Mutating a minibinder against ferrous iron transport protein A

The binder covers a patch of ferrous iron transport protein A, from a Nitrososphaeria archaeon, where an exposed β-strand runs between loops and helices. The patch mixes nonpolar side chains with positively charged ones.

Target sequence: MVERSMDYDAGSKPLNVYPLSIIEEGKTVKIVKIVGGRGLVRRLYEIGLLPGAEIQVLRNSKHGPVIIRNSLSGTFSLGFGVAKKIMVEVMQ

Starting binder, 66 residues: QISPEEKEKKRKLEELISYLKKKYGKEFIDNNVSFDKDGDPIAPIKDEKSLEIADKIHNDIKNFFQ

Predicted starting complex, target first:
Amino acid sequence: MVERSMDYDAGSKPLNVYPLSIIEEGKTVKIVKIVGGRGLVRRLYEIGLLPGAEIQVLRNSKHGPVIIRNSLSGTFSLGFGVAKKIMVEVMQ
Amino acid sequence: QISPEEKEKKRKLEELISYLKKKYGKEFIDNNVSFDKDGDPIAPIKDEKSLEIADKIHNDIKNFFQ
């Protein structure tokens, strides 16, 4: 059973984009953008973590590394600060 | 022109990475761990051992900056 909130007002987009660091474990998300310098972006791209990629959050204690799985590139530990810089959209 | 704060942050990051290379091995860190400019790590997880090491590195980084 899914509750949908219509808290978003007309003219606000996109309100479903959140930092990876707050996503609950078990969720599958799609990367929207990476908010970091070119070095970080290049590093994440090399391991398949780029806009449009789907990843599953395997572990997130909200104060330690975030463990994610990308079906194409494998499983990674991301420092919490890295996870804060990866903006994602939750998938149904 | 680099501010004194930025210069000190870069120096501490270099110290951290040097410390981790001494503890875990230069070759291992060079091949398996990346850091952003804030010192936050990215590491592949292949098995329980690599997960344990990733968690240990996270704790070491946290303690290094305390």

Every structure and outcome here is computed, and none has been measured. Each variant is built on the best design so far and compared with it, and its mutations are discarded unless stated otherwise.

What does H58N, in the binder's third helix, do?

Prediction: It is predicted to stabilize the complex. His58 lies against target Gly64 and Pro65, whereas Asn58 touches just Pro65. The smaller amide may fit this loop more easily, though the contacts alone do not explain the gain. H58N is carried forward.

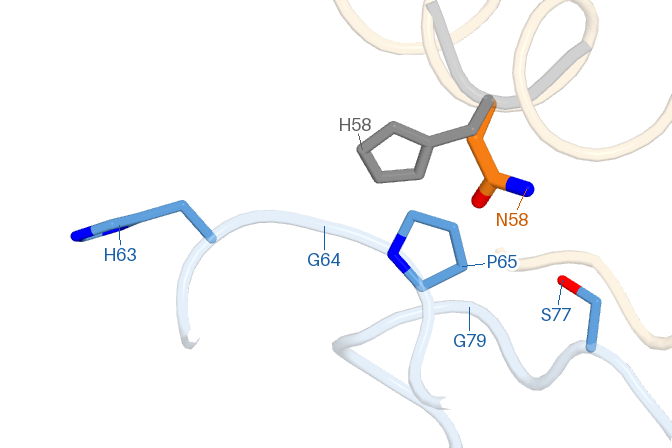
H58N near target Gly64 and Pro65, with the old side chain gray, the new one orange and target residues blue. Throughout, dashed lines are the polar contacts of just the one model drawn; the text counts only contacts that most of the models share.

How does I45F, just past the binder's second strand, fare?

Prediction: The calculation strongly disfavors it. Ile45 makes a backbone hydrogen bond with target Thr75 and rests against Thr75, Phe76 and Ser77. With phenylalanine the binder cannot be placed reliably, perhaps because the ring is too bulky.

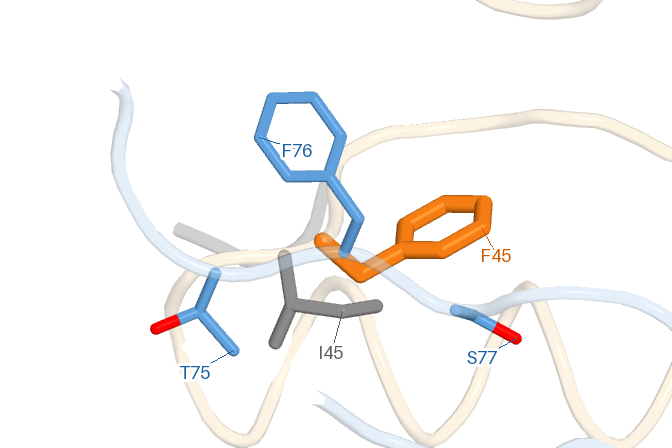
I45F laid onto the earlier pose, beside target Thr75, Phe76 and Ser77.

What follows from P44R in the second strand?

Prediction: Computed stability is about unchanged. Arg44 keeps proline's contact with target Phe76 and adds a hydrogen bond to the target's Ser73 backbone. Binder Asp40 loses its bond to target Gly81, possibly offsetting this.

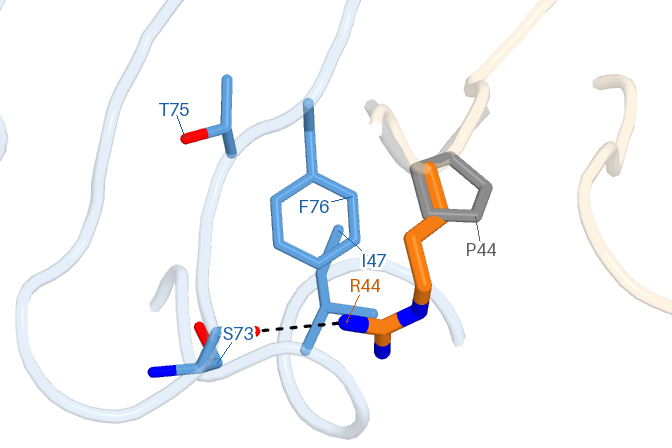
P44R near target Ser73 and Phe76.

What about Q1H/E48P/N58H/N63K?

Prediction: This set is predicted to destabilize the complex greatly. Binder positions 1, 48 and 63 have no lasting target contact before or after. His58 again touches target Gly64 and Pro65, reversing the earlier mutation. Pro48 could also disturb the third helix, since proline lacks a backbone NH.

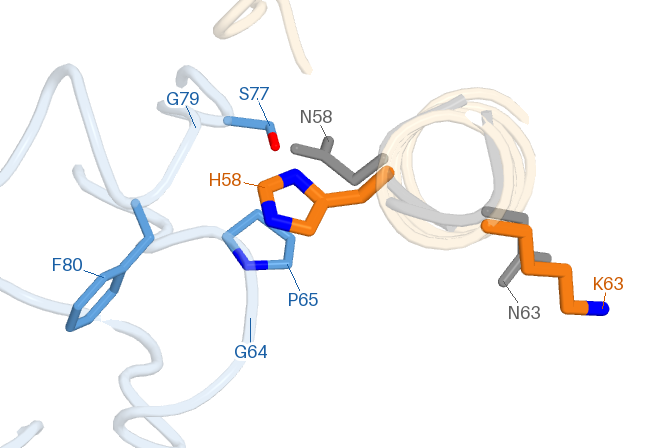
N58H and N63K, with target Gly64 and Pro65.

How does D38Q/P41Y/I45M/N58L compare?

Prediction: It is heavily disfavored by the calculation, which finds no dependable binding arrangement. The mutations remove the charge that pairs Asp38 with target Lys85 and replace side chains that met target Gly79, Phe76 and Pro65. No single cause can be isolated.

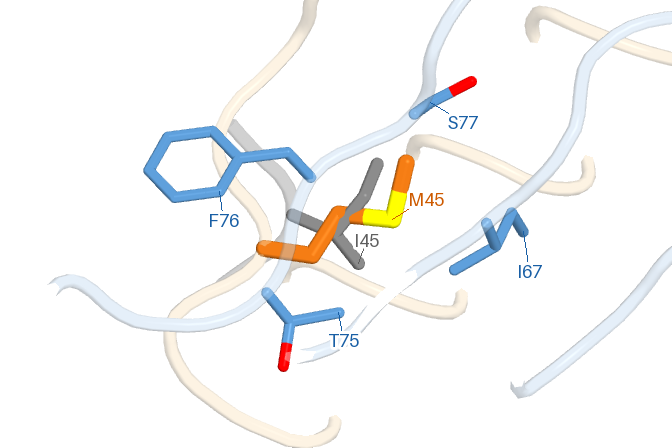
I45M near target Ile67, Thr75, Phe76 and Ser77.

What happens with I42F/P44S/I45H/D55E?

Prediction: A large destabilization is predicted, and the binder's placement becomes uncertain. Ile42 had nestled against target Leu44, Leu78 and Val82, Pro44 and Ile45 had met target Phe76, and Asp55 had paired with target Arg59. Rings replacing both isoleucines may crowd the interface.

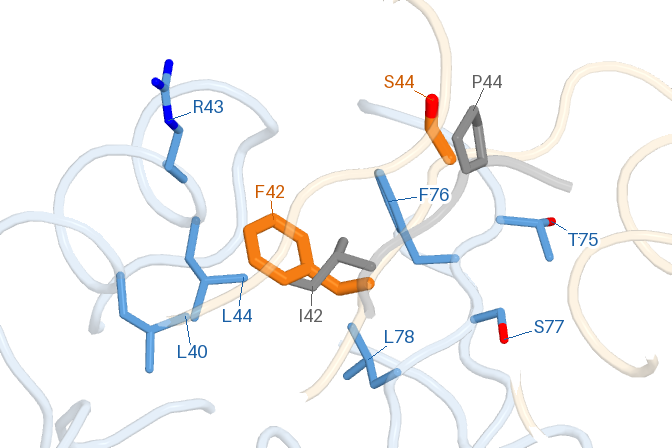
I42F and P44S near target Leu44, Phe76 and Leu78.

What does P41L, in the second strand, do alone?

Prediction: The calculation strongly disfavors it. Leu41 keeps the backbone hydrogen bond with target Gly79 but loses proline's packing there, while binder Asn58 gains a bond to target Ser77. Proline's ring may hold the strand in a shape that suits this loop.

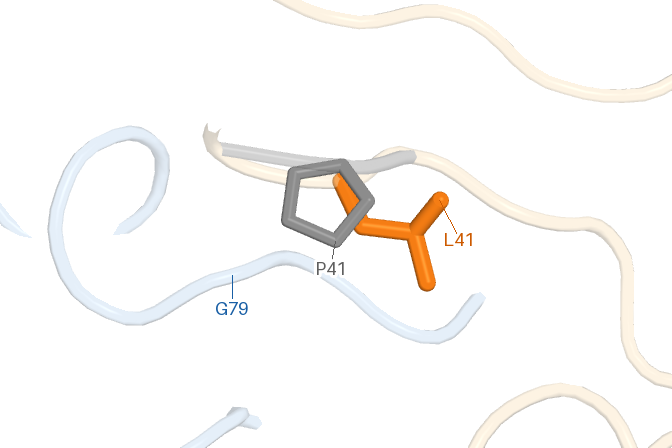
P41L beside target Gly79.

How does S34Y/I45V/A54S/D55E fare?

Prediction: The calculation has no clear preference. Tyr34 trades serine's hydrogen bond with target Arg43 for bonds to the target backbone at Gly39 and Leu40. Ser54 bonds to target Ser77, which alanine only grazed, and Glu55 keeps the salt bridge with target Arg59, but binder Asp40 loses its bond to target Gly81. Val45 preserves isoleucine's contacts, suggesting that another β-branched, nonpolar residue is tolerated.

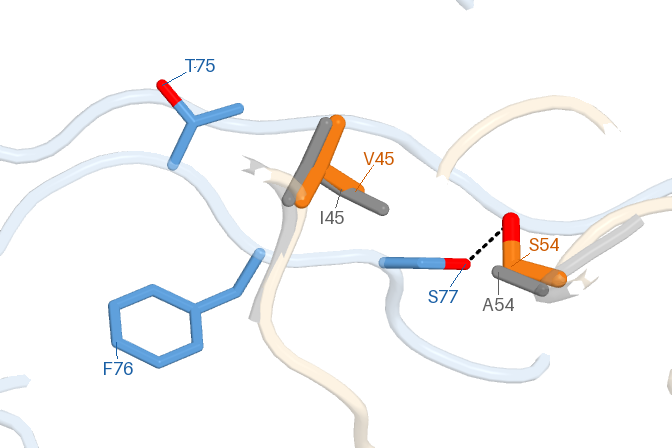
I45V and A54S near target Thr75, Phe76 and Ser77.

What comes of D40S/A43V/P44R/I61V?

Prediction: Together they are predicted to stabilize the complex. Asp40 bonded to the backbone of target Gly81, while Ser40 reaches both Gly81 and Val82, where a small hydroxyl may fit well. Val43 keeps the backbone pairing with target Ser77, Arg44 adds its bond to target Ser73, and position 61 stays off the interface. P44R alone made little difference, and the other contributions cannot be separated. All four are carried forward.

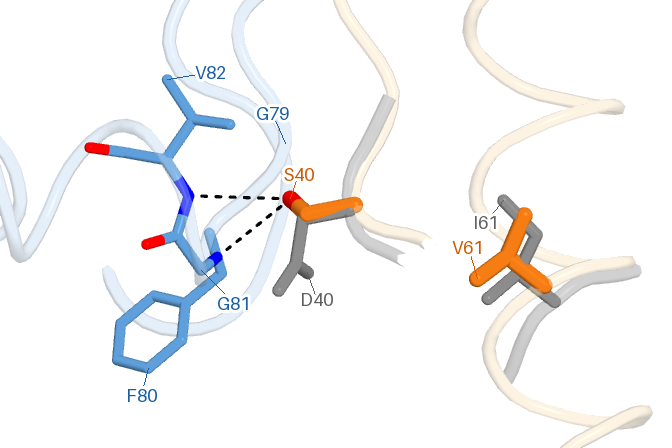
D40S and I61V, with target Gly81 and Val82.

What is the effect of D36N/D38N/I42E/A54V?

Prediction: The variant is strongly disfavored by the calculation and has no reliable placement. Asp36 and Asp38 both formed salt bridges with target Lys85, which neutral amides cannot do. Glu42 brings a charge where isoleucine met target Leu78 and Val82. Either change could be costly.

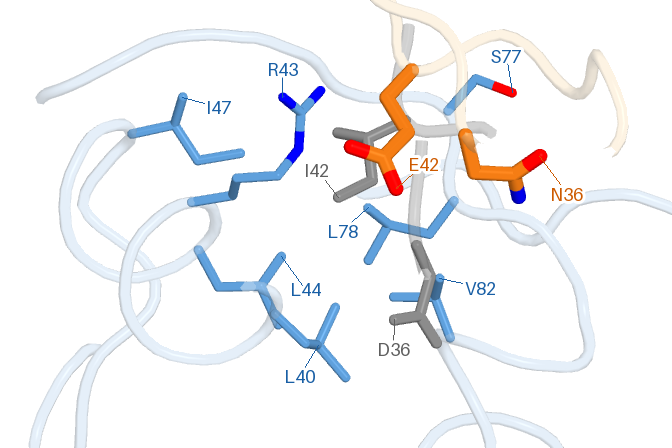
I42E and D36N near target Leu40, Leu78 and Val82.

And F35N/R44F/L51F/A54R?

Prediction: These are predicted to destabilize the complex severely, leaving its geometry unresolved. Previously, the Phe35 backbone bonded to target Arg43, Arg44 bonded to target Ser73, and Leu51 touched target Ile67. Larger residues at 51 and 54 may crowd the helix against the target, though the cause is unclear.

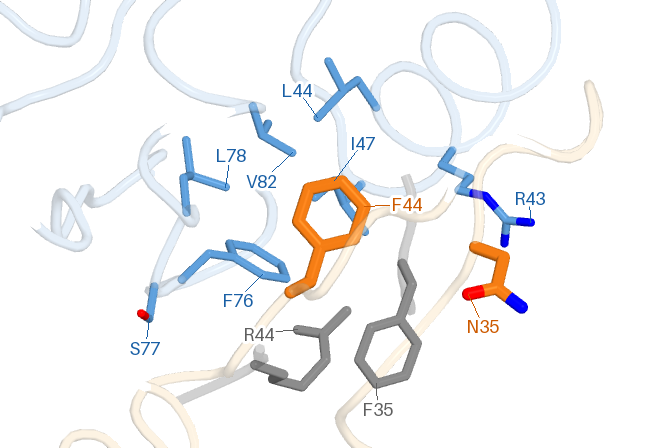
R44F and F35N laid onto the earlier pose, near target Arg43 and Phe76.

What does I45N do?

Prediction: It is disfavored by the calculation. Asn45 retains the backbone bond and packing with target Thr75 but no longer covers Phe76 or Ser77. This suggests that isoleucine's nonpolar surface contributes beyond the backbone pairing.

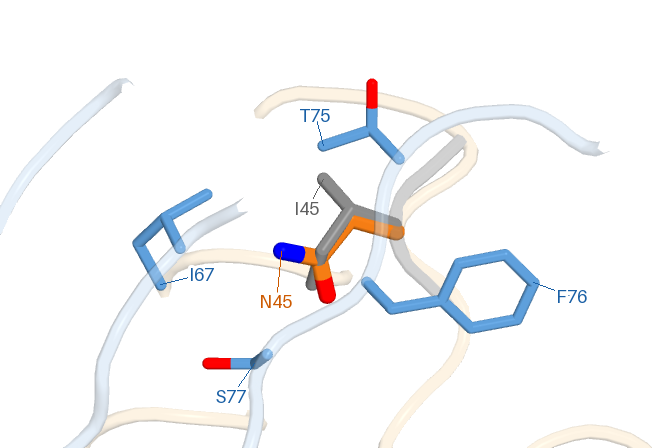
I45N beside target Thr75, Phe76 and Ser77.

How does S40E/I45V/D55Y/N58E compare?

Prediction: It is predicted to destabilize the complex. Glu40 lacks serine's bond to target Val82, and Tyr55 exchanges the salt bridge with target Arg59 for contact with Pro65 and Ile67. Val45 keeps its contacts and Glu58 adds a bond to target Phe80, apparently without making up the difference.

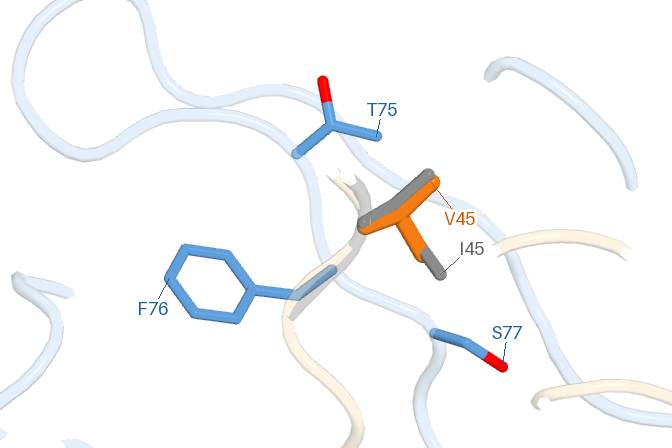
I45V beside target Thr75, Phe76 and Ser77.

What results from S40G/P41F/R44P/L51K?

Prediction: The calculation disfavors it by a wide margin. Gly40 and Pro44 give up hydrogen bonds to the target backbone, although Phe41 gains contact with target Pro65 and Gly79. Lys51 still touches target Ile67 but puts a positive charge near target Arg59, probably causing repulsion.

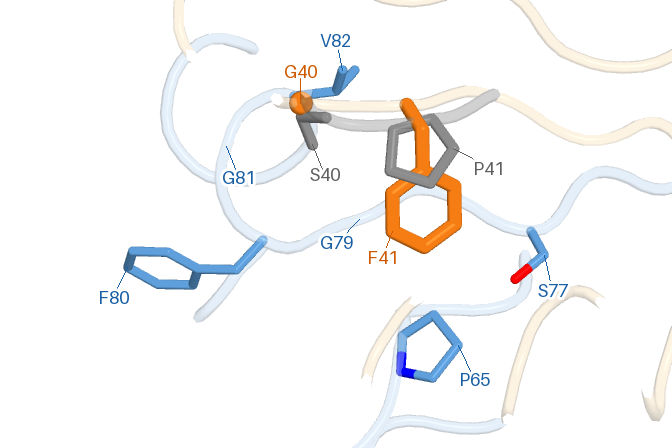
P41F and S40G near target Pro65, Gly79, Gly81 and Val82.

How does I45R fare?

Prediction: It is predicted to destabilize the complex greatly. Arg45 keeps isoleucine's contacts and reaches target Ile67, which binder Leu51 no longer touches. Its charge sits close to target Arg59, so repulsion and displaced packing are plausible causes.

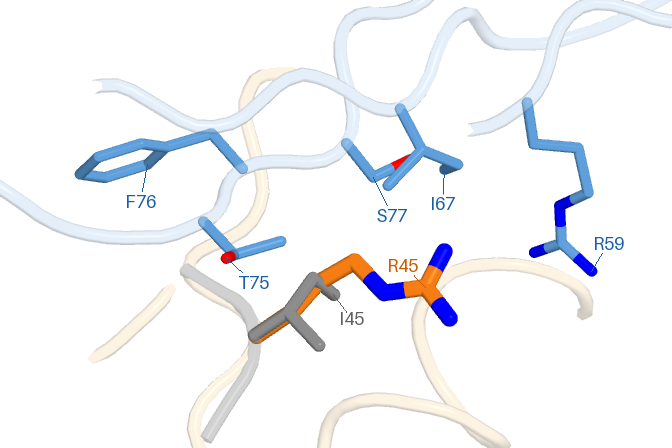
I45R near target Arg59, Ile67 and Thr75.

What about E15K/S40D/R44P/N58V?

Prediction: This combination is strongly disfavored by the calculation. Restoring Asp40 and Pro44 removes the bonds to target Val82 and Ser73, and binder Leu51 loses contact with target Ile67. Val58 still meets target Pro65, and position 15 remains off the interface. The losses may add up.

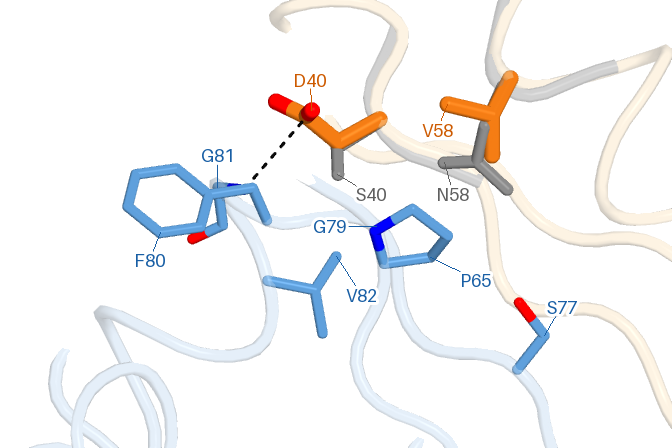
S40D and N58V near target Pro65, Gly81 and Val82.

What happens with D36W/P41F/I42V/N58Q?

Prediction: The complex is predicted to be much destabilized. Trp36 lies against target Gly39, Leu40 and Arg43 but forfeits the salt bridge with Lys85. The other mutated positions keep their partners, while binder Ser40 loses its bond to target Gly81. The missing charge and the loss of proline's rigidity may both matter.

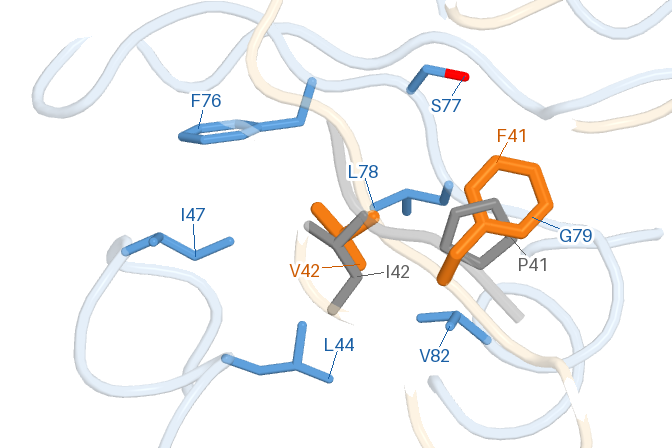
I42V and P41F near target Phe76, Leu78, Gly79 and Val82.

The best design overall carries D40S/A43V/P44R/H58N/I61V. The calculation strongly favors it over the start and models its interface with confidence.

Final sequence: QISPEEKEKKRKLEELISYLKKKYGKEFIDNNVSFDKDGSPIVRIKDEKSLEIADKINNDVKNFFQ

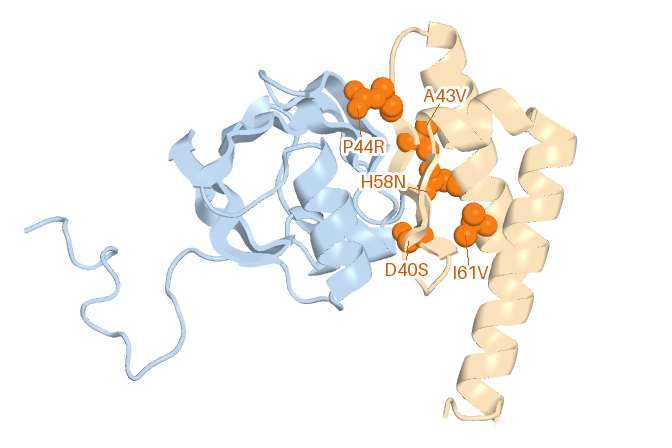
The final complex, with the target pale blue, the binder pale orange and side chains that differ from the start as orange spheres.

The predictions favor a binder whose residues 41, 43 and 45 pair backbone to backbone with target Gly79, Ser77 and Thr75. Single mutations support proline at 41, isoleucine at 45 (valine may also serve) and asparagine over histidine at 58. Combined mutations point less directly to Ser40 alongside Val43 and Arg44, aliphatic residues at 42 and 51, and acidic residues at 36 and 38 facing target Lys85 and at 55 facing target Arg59. The predictions argue against replacing Pro41, putting an aromatic or polar residue at 45, or bringing positive charge near target Arg59.